Mutating a nanobody against a helix-turn-helix regulator

The target is a helix-turn-helix transcriptional regulator from Mycobacteriales.

Target sequence: MTIKKAQLGRVDVRRFNIEEVAGIIGTSPSAVREMHKYGRGPVMYLLGKRLVCDEADLVAWVDRQKAKTARGELADQFRDPAEIDGAA

Starting nanobody, numbered sequentially rather than by an antibody scheme: QVQLQESGGGLVQPGGSLRLSCAASGRTISTDNMSWFRQAPGKEREFVAVASGLGGPPFYADSVQGRFTVSRDDAKNTVYLQMNSLKPEDTAVYYCAIFIVPRTSGIAGYWGQGTQVTVSA

Backbone model:
């Protein structure tokens, strides 16, 4: 029996390929490859011959971007806890 | 619940043009990265373009750079894919997708049903 794609509303995925990472973070697959080449992107590794990213590692990378760069109202909720404690 | 509905697919000759639309409901998409993917028979789904949220620039797969243009109309909660200079290798089902990265763990992906684009003489 084939599972039909027409039932997609929300898809929980554990591992992403380069194409999916590009869509998630809002860039191109070429840029994701470049980030990996220079050690700047989310943790990615080869599974066979395919470059993949585990969900937890992608989320962790996004969290690090927030911790480093967030500004604006209520941004403290994303900042390093040591910074938040220091500001109190 | 987030729902996405693609439209605008069809049969076109090589060199022709089509404009795809993706209308979103259940969520205001102005801050979301909205992506187009495509899947040809027997192949894995591949990235085509992303309309970045928050005023960011669009990005494209190398195979469509210069021929496809993604745009958004946030007032209509809709994104578009203008496809020019179409080639037979562009034949695929085209999907739009939103990926939401919440503060909690997990990435939520929402996909439309897809719209068929066929490029043949």
């Amino acid at each position: 029996m084939t599972i039909k794609k027409a039932q997609l509303g929300r898809v929980d995925v554990r591992r992403f390929n380069i194409e999916e990472v590009a869509g998630i973070i809002g860039t191109s697959p070429s840029a994701v490859r470049e980030m990996h080449k220079y050690g700047r992107g989310p943790v990615m590794y080869l599974l066979g011959k395919r470059l993949v990213c585990d969900e937890a590692d992608l989320v962790a990378w996004v969290d690090r971007q927030k911790a480093k760069t967030a500004r604006g109202e209520l941004a403290d909720q994303f900042r390093d806890p040591a910074e938040i404690d220091g500001a109190a | 619940q987030v729902q996405l509905q693609e439209s605008g697919g069809g049969l076109v000759q090589p060199g022709g043009s089509l404009r795809l639309s993706c209308a979103a409901s259940g969520r205001t998409i102005s801050t979301d990265n909205m992506s187009w993917f495509r899947q040809a028979p027997g192949k894995e789904r591949e990235f085509v373009a992303v309309a970045s949220g928050l005023g960011g620039p669009p990005f494209y797969a190398d195979s469509v750079q210069g021929r496809f243009t993604v745009s958004r109309d946030d007032a209509k909660n809709t994104v578009y894919l203008q496809m020019n200079s179409l080639k037979p290798e562009d034949t695929a089902v085209y999907y739009c997708a939103i990926f939401i990265v919440p503060r909690t763990s997990g990435i939520a992906g929402y996909w439309g049903q897809g719209t068929q684009v066929t490029v043949s003489a």

All structures and changes in binding here are computed predictions, not measurements.

Trial 1. Would R103Q tighten or loosen the grip on the target? Prediction: neither, likely. In the binder's CDR3, R103 rests against target F78, while glutamine only grazes that residue and V59, D63 and K66. The F78 contact seems dispensable. The starting design remains the incumbent, the best so far.

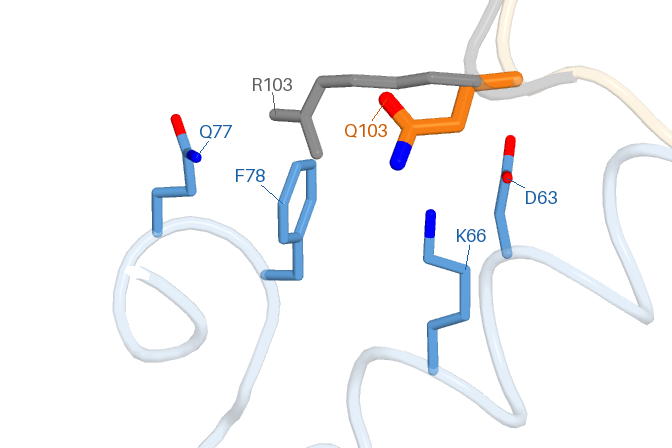
R103Q near target D63, K66, Q77 and F78, with the old side chain gray, the new one orange and target residues blue. Here and below, any dashes link polar atoms that lie close in one sampled model; the text counts only contacts that most of the models share.

Trial 2. Tighter or looser binding after V101M/A108P? Prediction: looser. In CDR3, V101 brushes target I24 and V62, and A108 makes no lasting contact. The mutant cannot be placed reliably on the target, so contacts offer no explanation. A longer methionine or a backbone-stiffening proline could disturb the loop. Both are dropped.

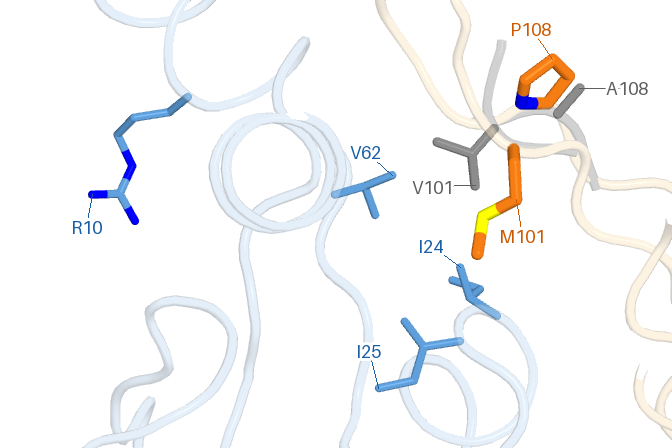
V101M/A108P with target R10, I24, I25 and V62.

Trial 3. Does S35A favour or disfavour binding? Prediction: it does neither. Serine and alanine at this CDR1 position both lie lightly against target G23, so the hydroxyl appears to add little here. The incumbent stands.

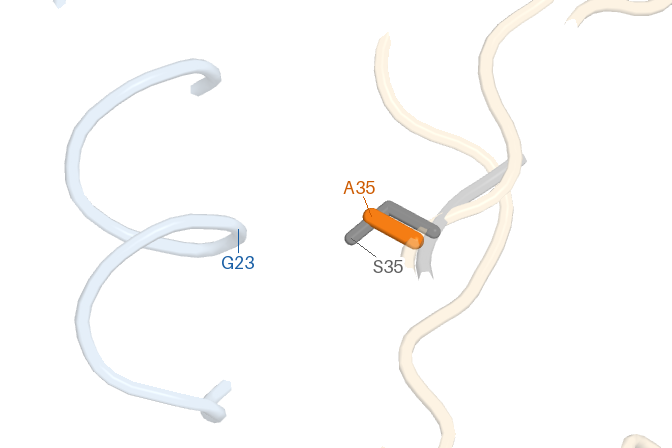
S35A beside target G23.

Trial 4. Would S105D strengthen or weaken the hold on the target? Prediction: probably neither. S105 in CDR3 only skims target V59, and aspartate finds no regular partner. The new charge probably faces solvent, and the mutation is not kept.

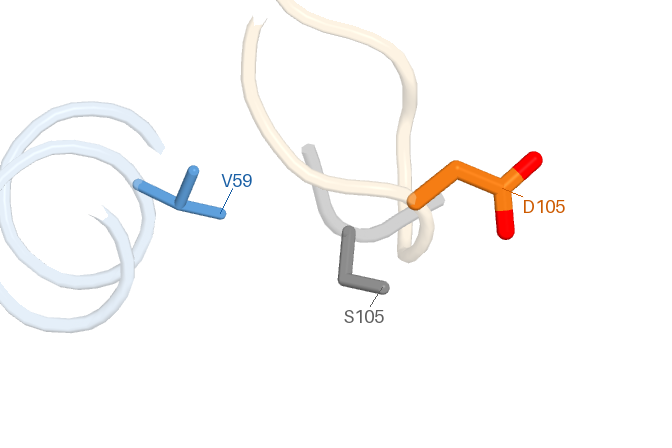
S105D with target V59.

Trial 5. Is binding tighter or looser with R103K? Prediction: neither, really. Lysine preserves the positive charge but gives up the contact with target F78. As with glutamine, the loss hardly registers, and R103 stays.

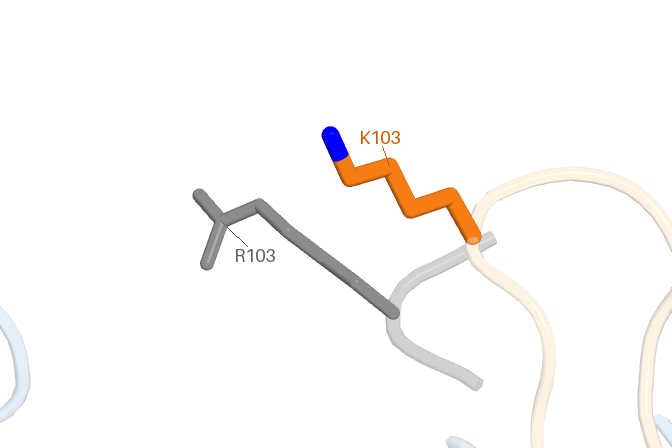
R103K, with the old binder overlaid on the new pose and no target residue near enough to draw.

Trial 6. Does N33I help or hinder binding? Prediction: it does neither. N33 in CDR1 hydrogen-bonds to the backbone of target I24 and touches G26. Isoleucine replaces that bond with nonpolar contact against target I25 and G26. Elsewhere, binder V101 meets target V59, while binder D62 loses its hydrogen bond to target S30. Gains and losses may cancel, and the incumbent is unchanged.

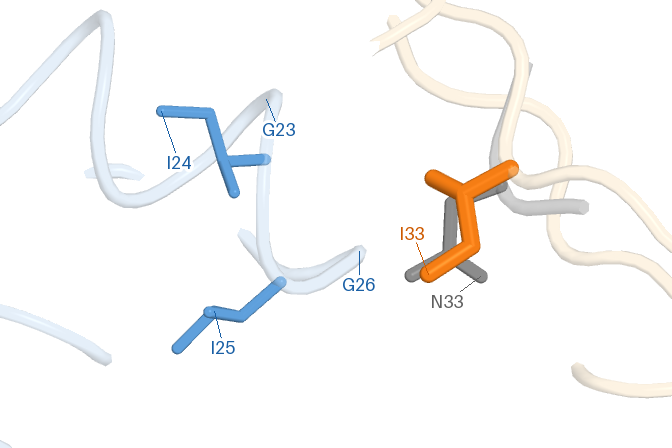
N33I with target G23, I24, I25 and G26.

Trial 7. Would S52N tighten or loosen the grip? Prediction: tighten it. S52 in CDR2 scarcely reaches G26, in a target loop. The longer asparagine settles against it and hydrogen-bonds to its backbone, which a glycine leaves accessible. This apparently outweighs the loss of binder N33's bond to target I24. S52N enters the incumbent.

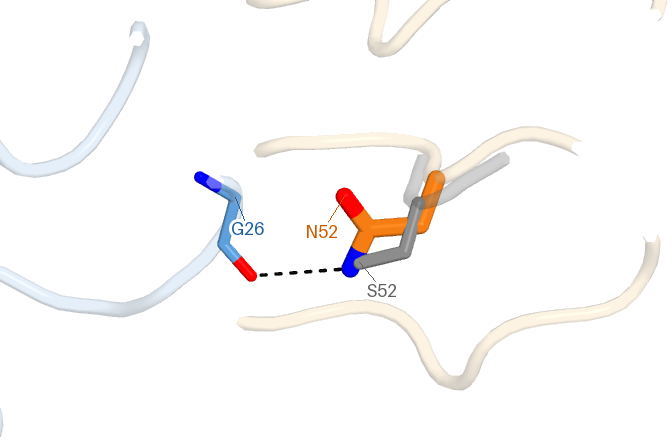
S52N beside target G26.

Trial 8. Tighter or looser after S35L/I107R? Prediction: looser. I107 in CDR3 nestles among target F16, I24, E55, L58 and V59, with a backbone hydrogen bond to E55. Arginine keeps none of this, while L35 presses against target G23. The binder repositions, gaining contacts through N33 but losing the framework links from E44 to target R50 and from F47 to target E19. A charge plausibly suits the largely hydrophobic patch poorly, though the bulkier L35 may share the blame. Neither mutation is kept.

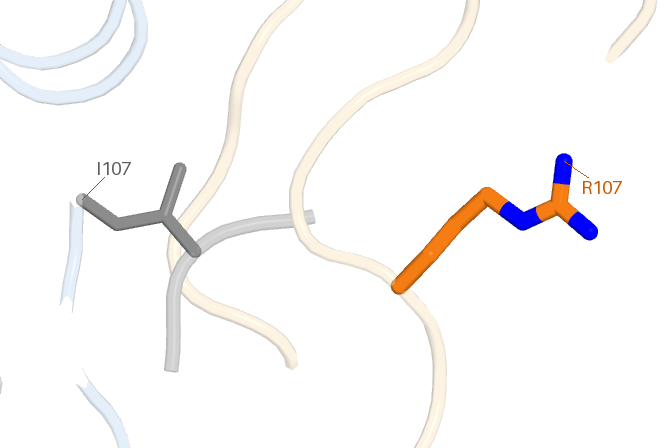
I107R, with the old binder overlaid on the new pose and no target residue within drawing range.

Trial 9. Does F99L favour or disfavour binding? Prediction: it does neither. Leucine covers target G23 and I24 as this CDR3 phenylalanine does, so a ring seems unnecessary. The binder sits differently, however: I107 loses its hold on target F16, I24 and E55, while binder P102 takes up F16 and E55, and binder V101 reaches target V62. That substitution may explain the even result. F99 stays.

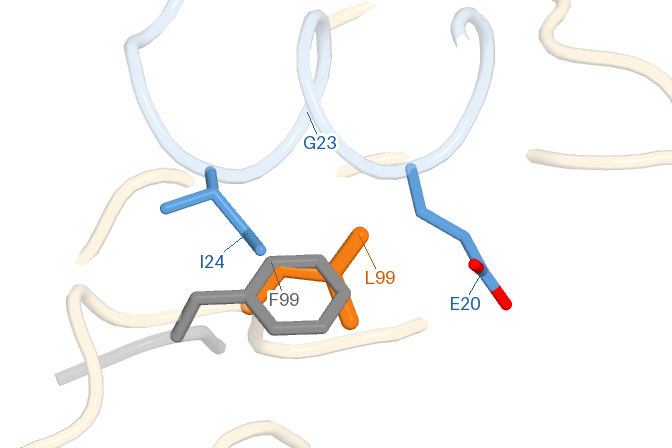
F99L with target E20, G23 and I24.

Trial 10. Would I107L/A108S firm up or relax the grip? Prediction: relax it. Leucine retains target F16, I24 and E55 and makes backbone hydrogen bonds to R14 and E55, but it misses L58 and V59. Position 108 stays clear of the target either way, and binder S35 gains a hydrogen bond to the backbone of target G23. Isoleucine's branching may fit the patch better, although this pair cannot separate the two mutations. Both are discarded.

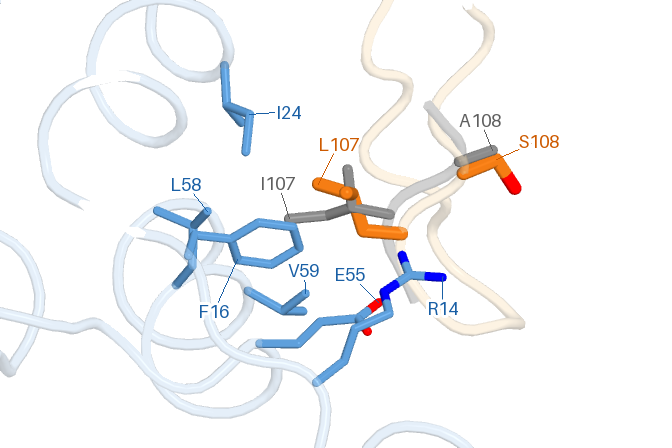
I107L/A108S with target R14, F16, I24, E55, L58 and V59.

Trial 11. Tighter or looser binding after G109D? Prediction: tighter. In the incumbent, this CDR3 glycine has no consistent contact. Aspartate forms a salt bridge with R14 in a target loop, and binder V101 also closes against target V62. Pairing opposite charges is the likeliest source of the gain. G109D is carried forward.

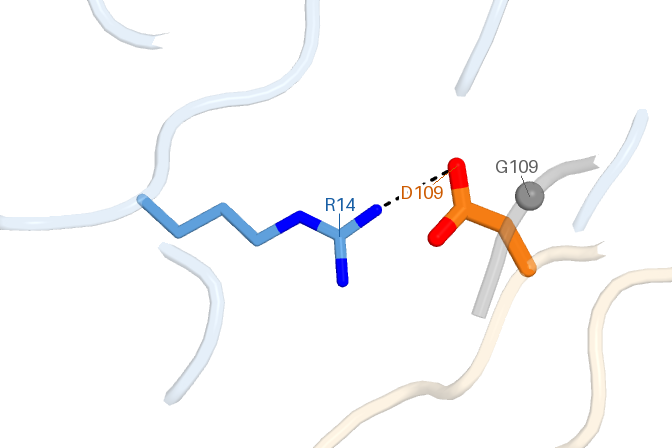
G109D beside target R14.

Trial 12. Does L54G/P102S favour or disfavour binding? Prediction: it favours binding. Position 54 in CDR2 stays off the target before and after, and S102 in CDR3 just grazes target V59, where proline had no regular contact. The notable change is next door, as binder R103 forms a salt bridge with D63 on a target helix. Removing proline may free the loop to reach it, but neither mutation is tested alone. Both join the incumbent.

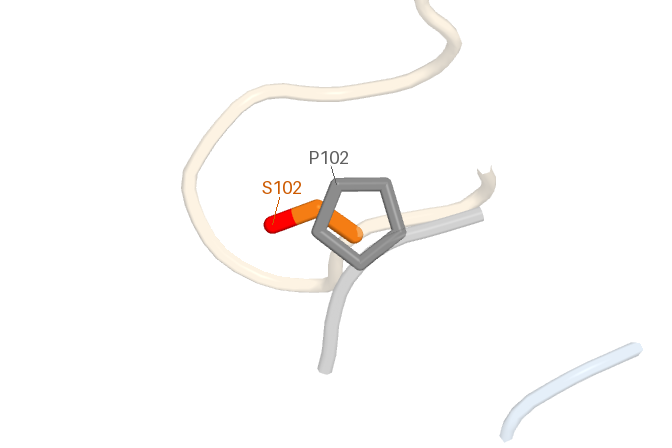
P102S, with no target residue near enough to draw.

Trial 13. Would S35M/F99Y tighten or loosen the grip? Prediction: loosen it greatly. The incumbent's S35 hydrogen-bonds to the backbone of target G23, whereas methionine can only lean on it. Y99 keeps target I24 and trades G23 for F16 and a hydrogen bond to E20. Binder N33 picks up a bond to target G23, but framework F37 loses target E19, and framework F47 loses target A22 and G23. The added bulk may wedge the framework off this helix. The pair is dropped.

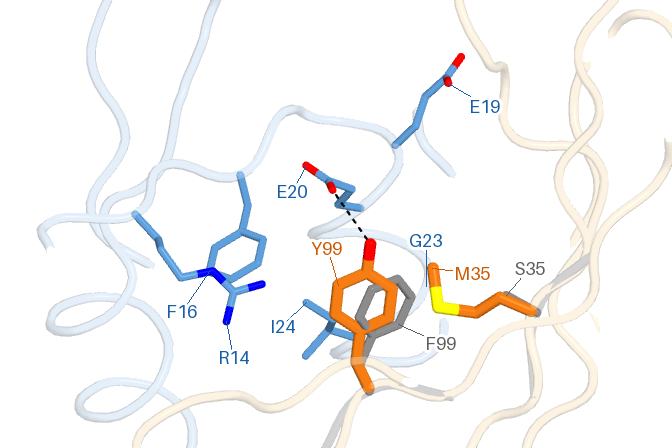
S35M/F99Y, with the old binder overlaid on the new pose, among target R14, F16, E19, E20, G23 and I24.

Trial 14. Is binding tighter or looser with A108S alone? Prediction: neither, really. Neither residue engages the target, and A108 stays. This points to I107L as the costly mutation in trial 10, though the incumbent has changed since then.

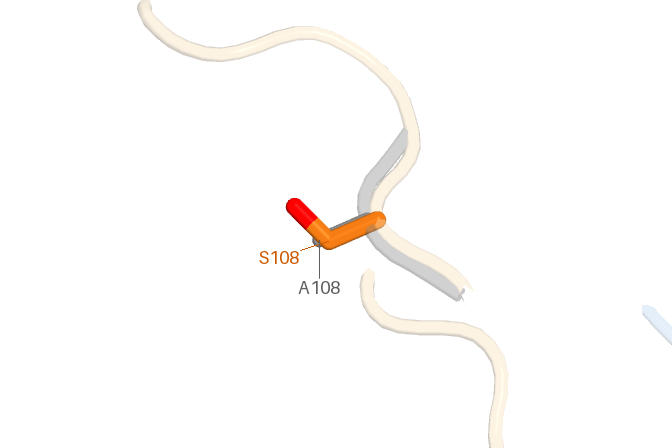
A108S, with no target residue within drawing range.

Trial 15. Does F99Y/I107N help or hinder binding? Prediction: it hinders binding. Asparagine loses I107's hydrophobic contacts and its backbone bonds to target R14 and E55, merely brushing E55 and V59. Y99 leaves target G23 to lie against F16, I24 and E55, hydrogen-bonding to the last. As the binder moves, its N33 bonds to target I24 and its V101 leaves target V62. Tyrosine seemingly cannot make up for isoleucine, and may carry a cost of its own. Neither is kept.

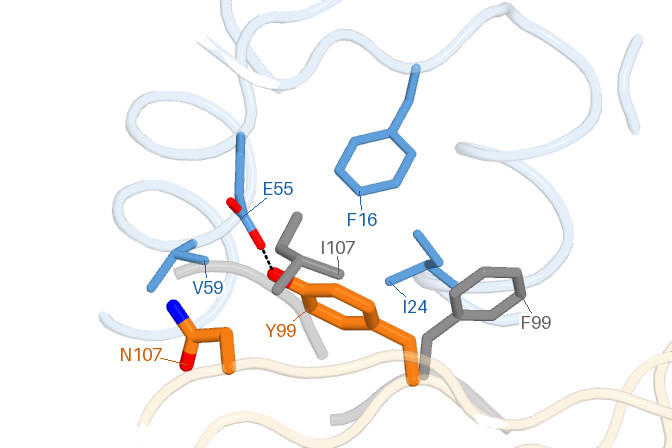
F99Y/I107N, with the old binder overlaid on the new pose, among target F16, I24, E55 and V59.

Trial 16. Would G53P strengthen or weaken the hold? Prediction: neither, likely. This CDR2 position makes no lasting contact as glycine or proline. Binder N33 gains a hydrogen bond to the backbone of target I24 while binder S35 loses its bond to target G23, perhaps an even exchange. The incumbent stands.

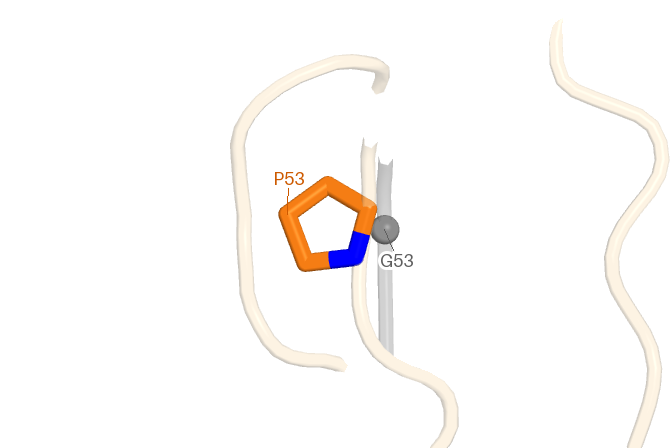
G53P, with no target residue close enough to show.

Trial 17. Tighter or looser after N33T/D109Y? Prediction: much looser. Y109 lies against target R14 and F16 but cannot form aspartate's salt bridge. Position 33 touches the target only lightly either way, with threonine losing I24 and I25. The missing charge is the likelier cause, since position 33 tolerated isoleucine earlier, but threonine or the tyrosine's bulk may contribute. Both are dropped.

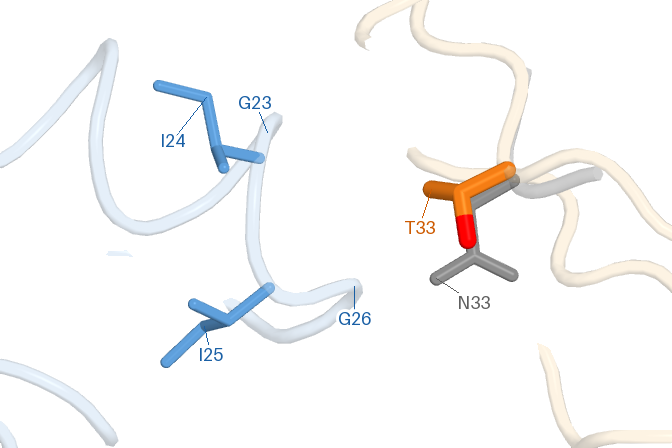
N33T with target G23, I24, I25 and G26.

The best design is the incumbent from trial 12, carrying S52N/L54G/P102S/G109D. It is predicted to bind far better than the starting nanobody, with a confidently modelled interface.

Final sequence: QVQLQESGGGLVQPGGSLRLSCAASGRTISTDNMSWFRQAPGKEREFVAVANGGGGPPFYADSVQGRFTVSRDDAKNTVYLQMNSLKPEDTAVYYCAIFIVSRTSGIADYWGQGTQVTVSA

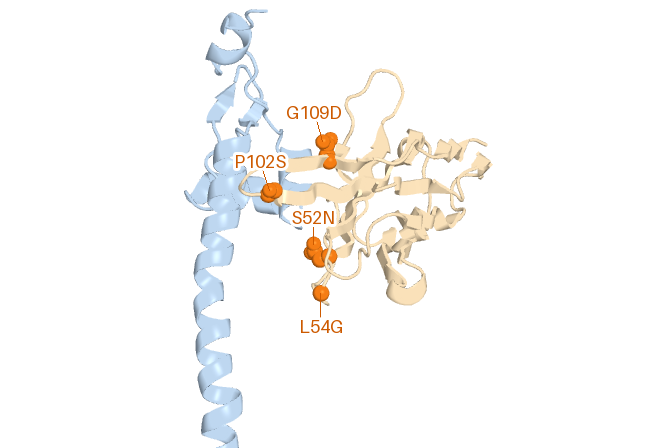
The final complex, with the target pale blue, the binder pale orange and side chains that differ from the start as orange spheres.

What does this target want from a binder? The predictions favour hydrophobic cover for the patch formed by target F16, I24, L58 and V59. Isoleucine at binder position 107 supplies it while its backbone bonds to target R14 and E55. Beside it, binder V101 meets target V59 and V62, and phenylalanine or leucine at binder position 99 covers target G23 and I24.

The framework also carries the modelled interface. Binder F37 and F47 lie along the target helix around E19, and binder E44 pairs with target R50, though none of these was mutated. In CDR2, V50 and F59 cover the target loop from G26 to S28, where the predictions favour asparagine at binder position 52 for bonding to the backbone. They also favour complementary charges around the hydrophobic patch: binder D109 for target R14, and binder R103 for target D63, a pairing that appears with L54G/P102S. Binder position 35, facing target G23, seems best kept small.

The predictions argue against replacing I107, removing the charge at 109, putting leucine or methionine at 35 or tyrosine at 99, and introducing V101M/A108P. Each of these warnings comes from paired mutations, so individual blame remains an inference.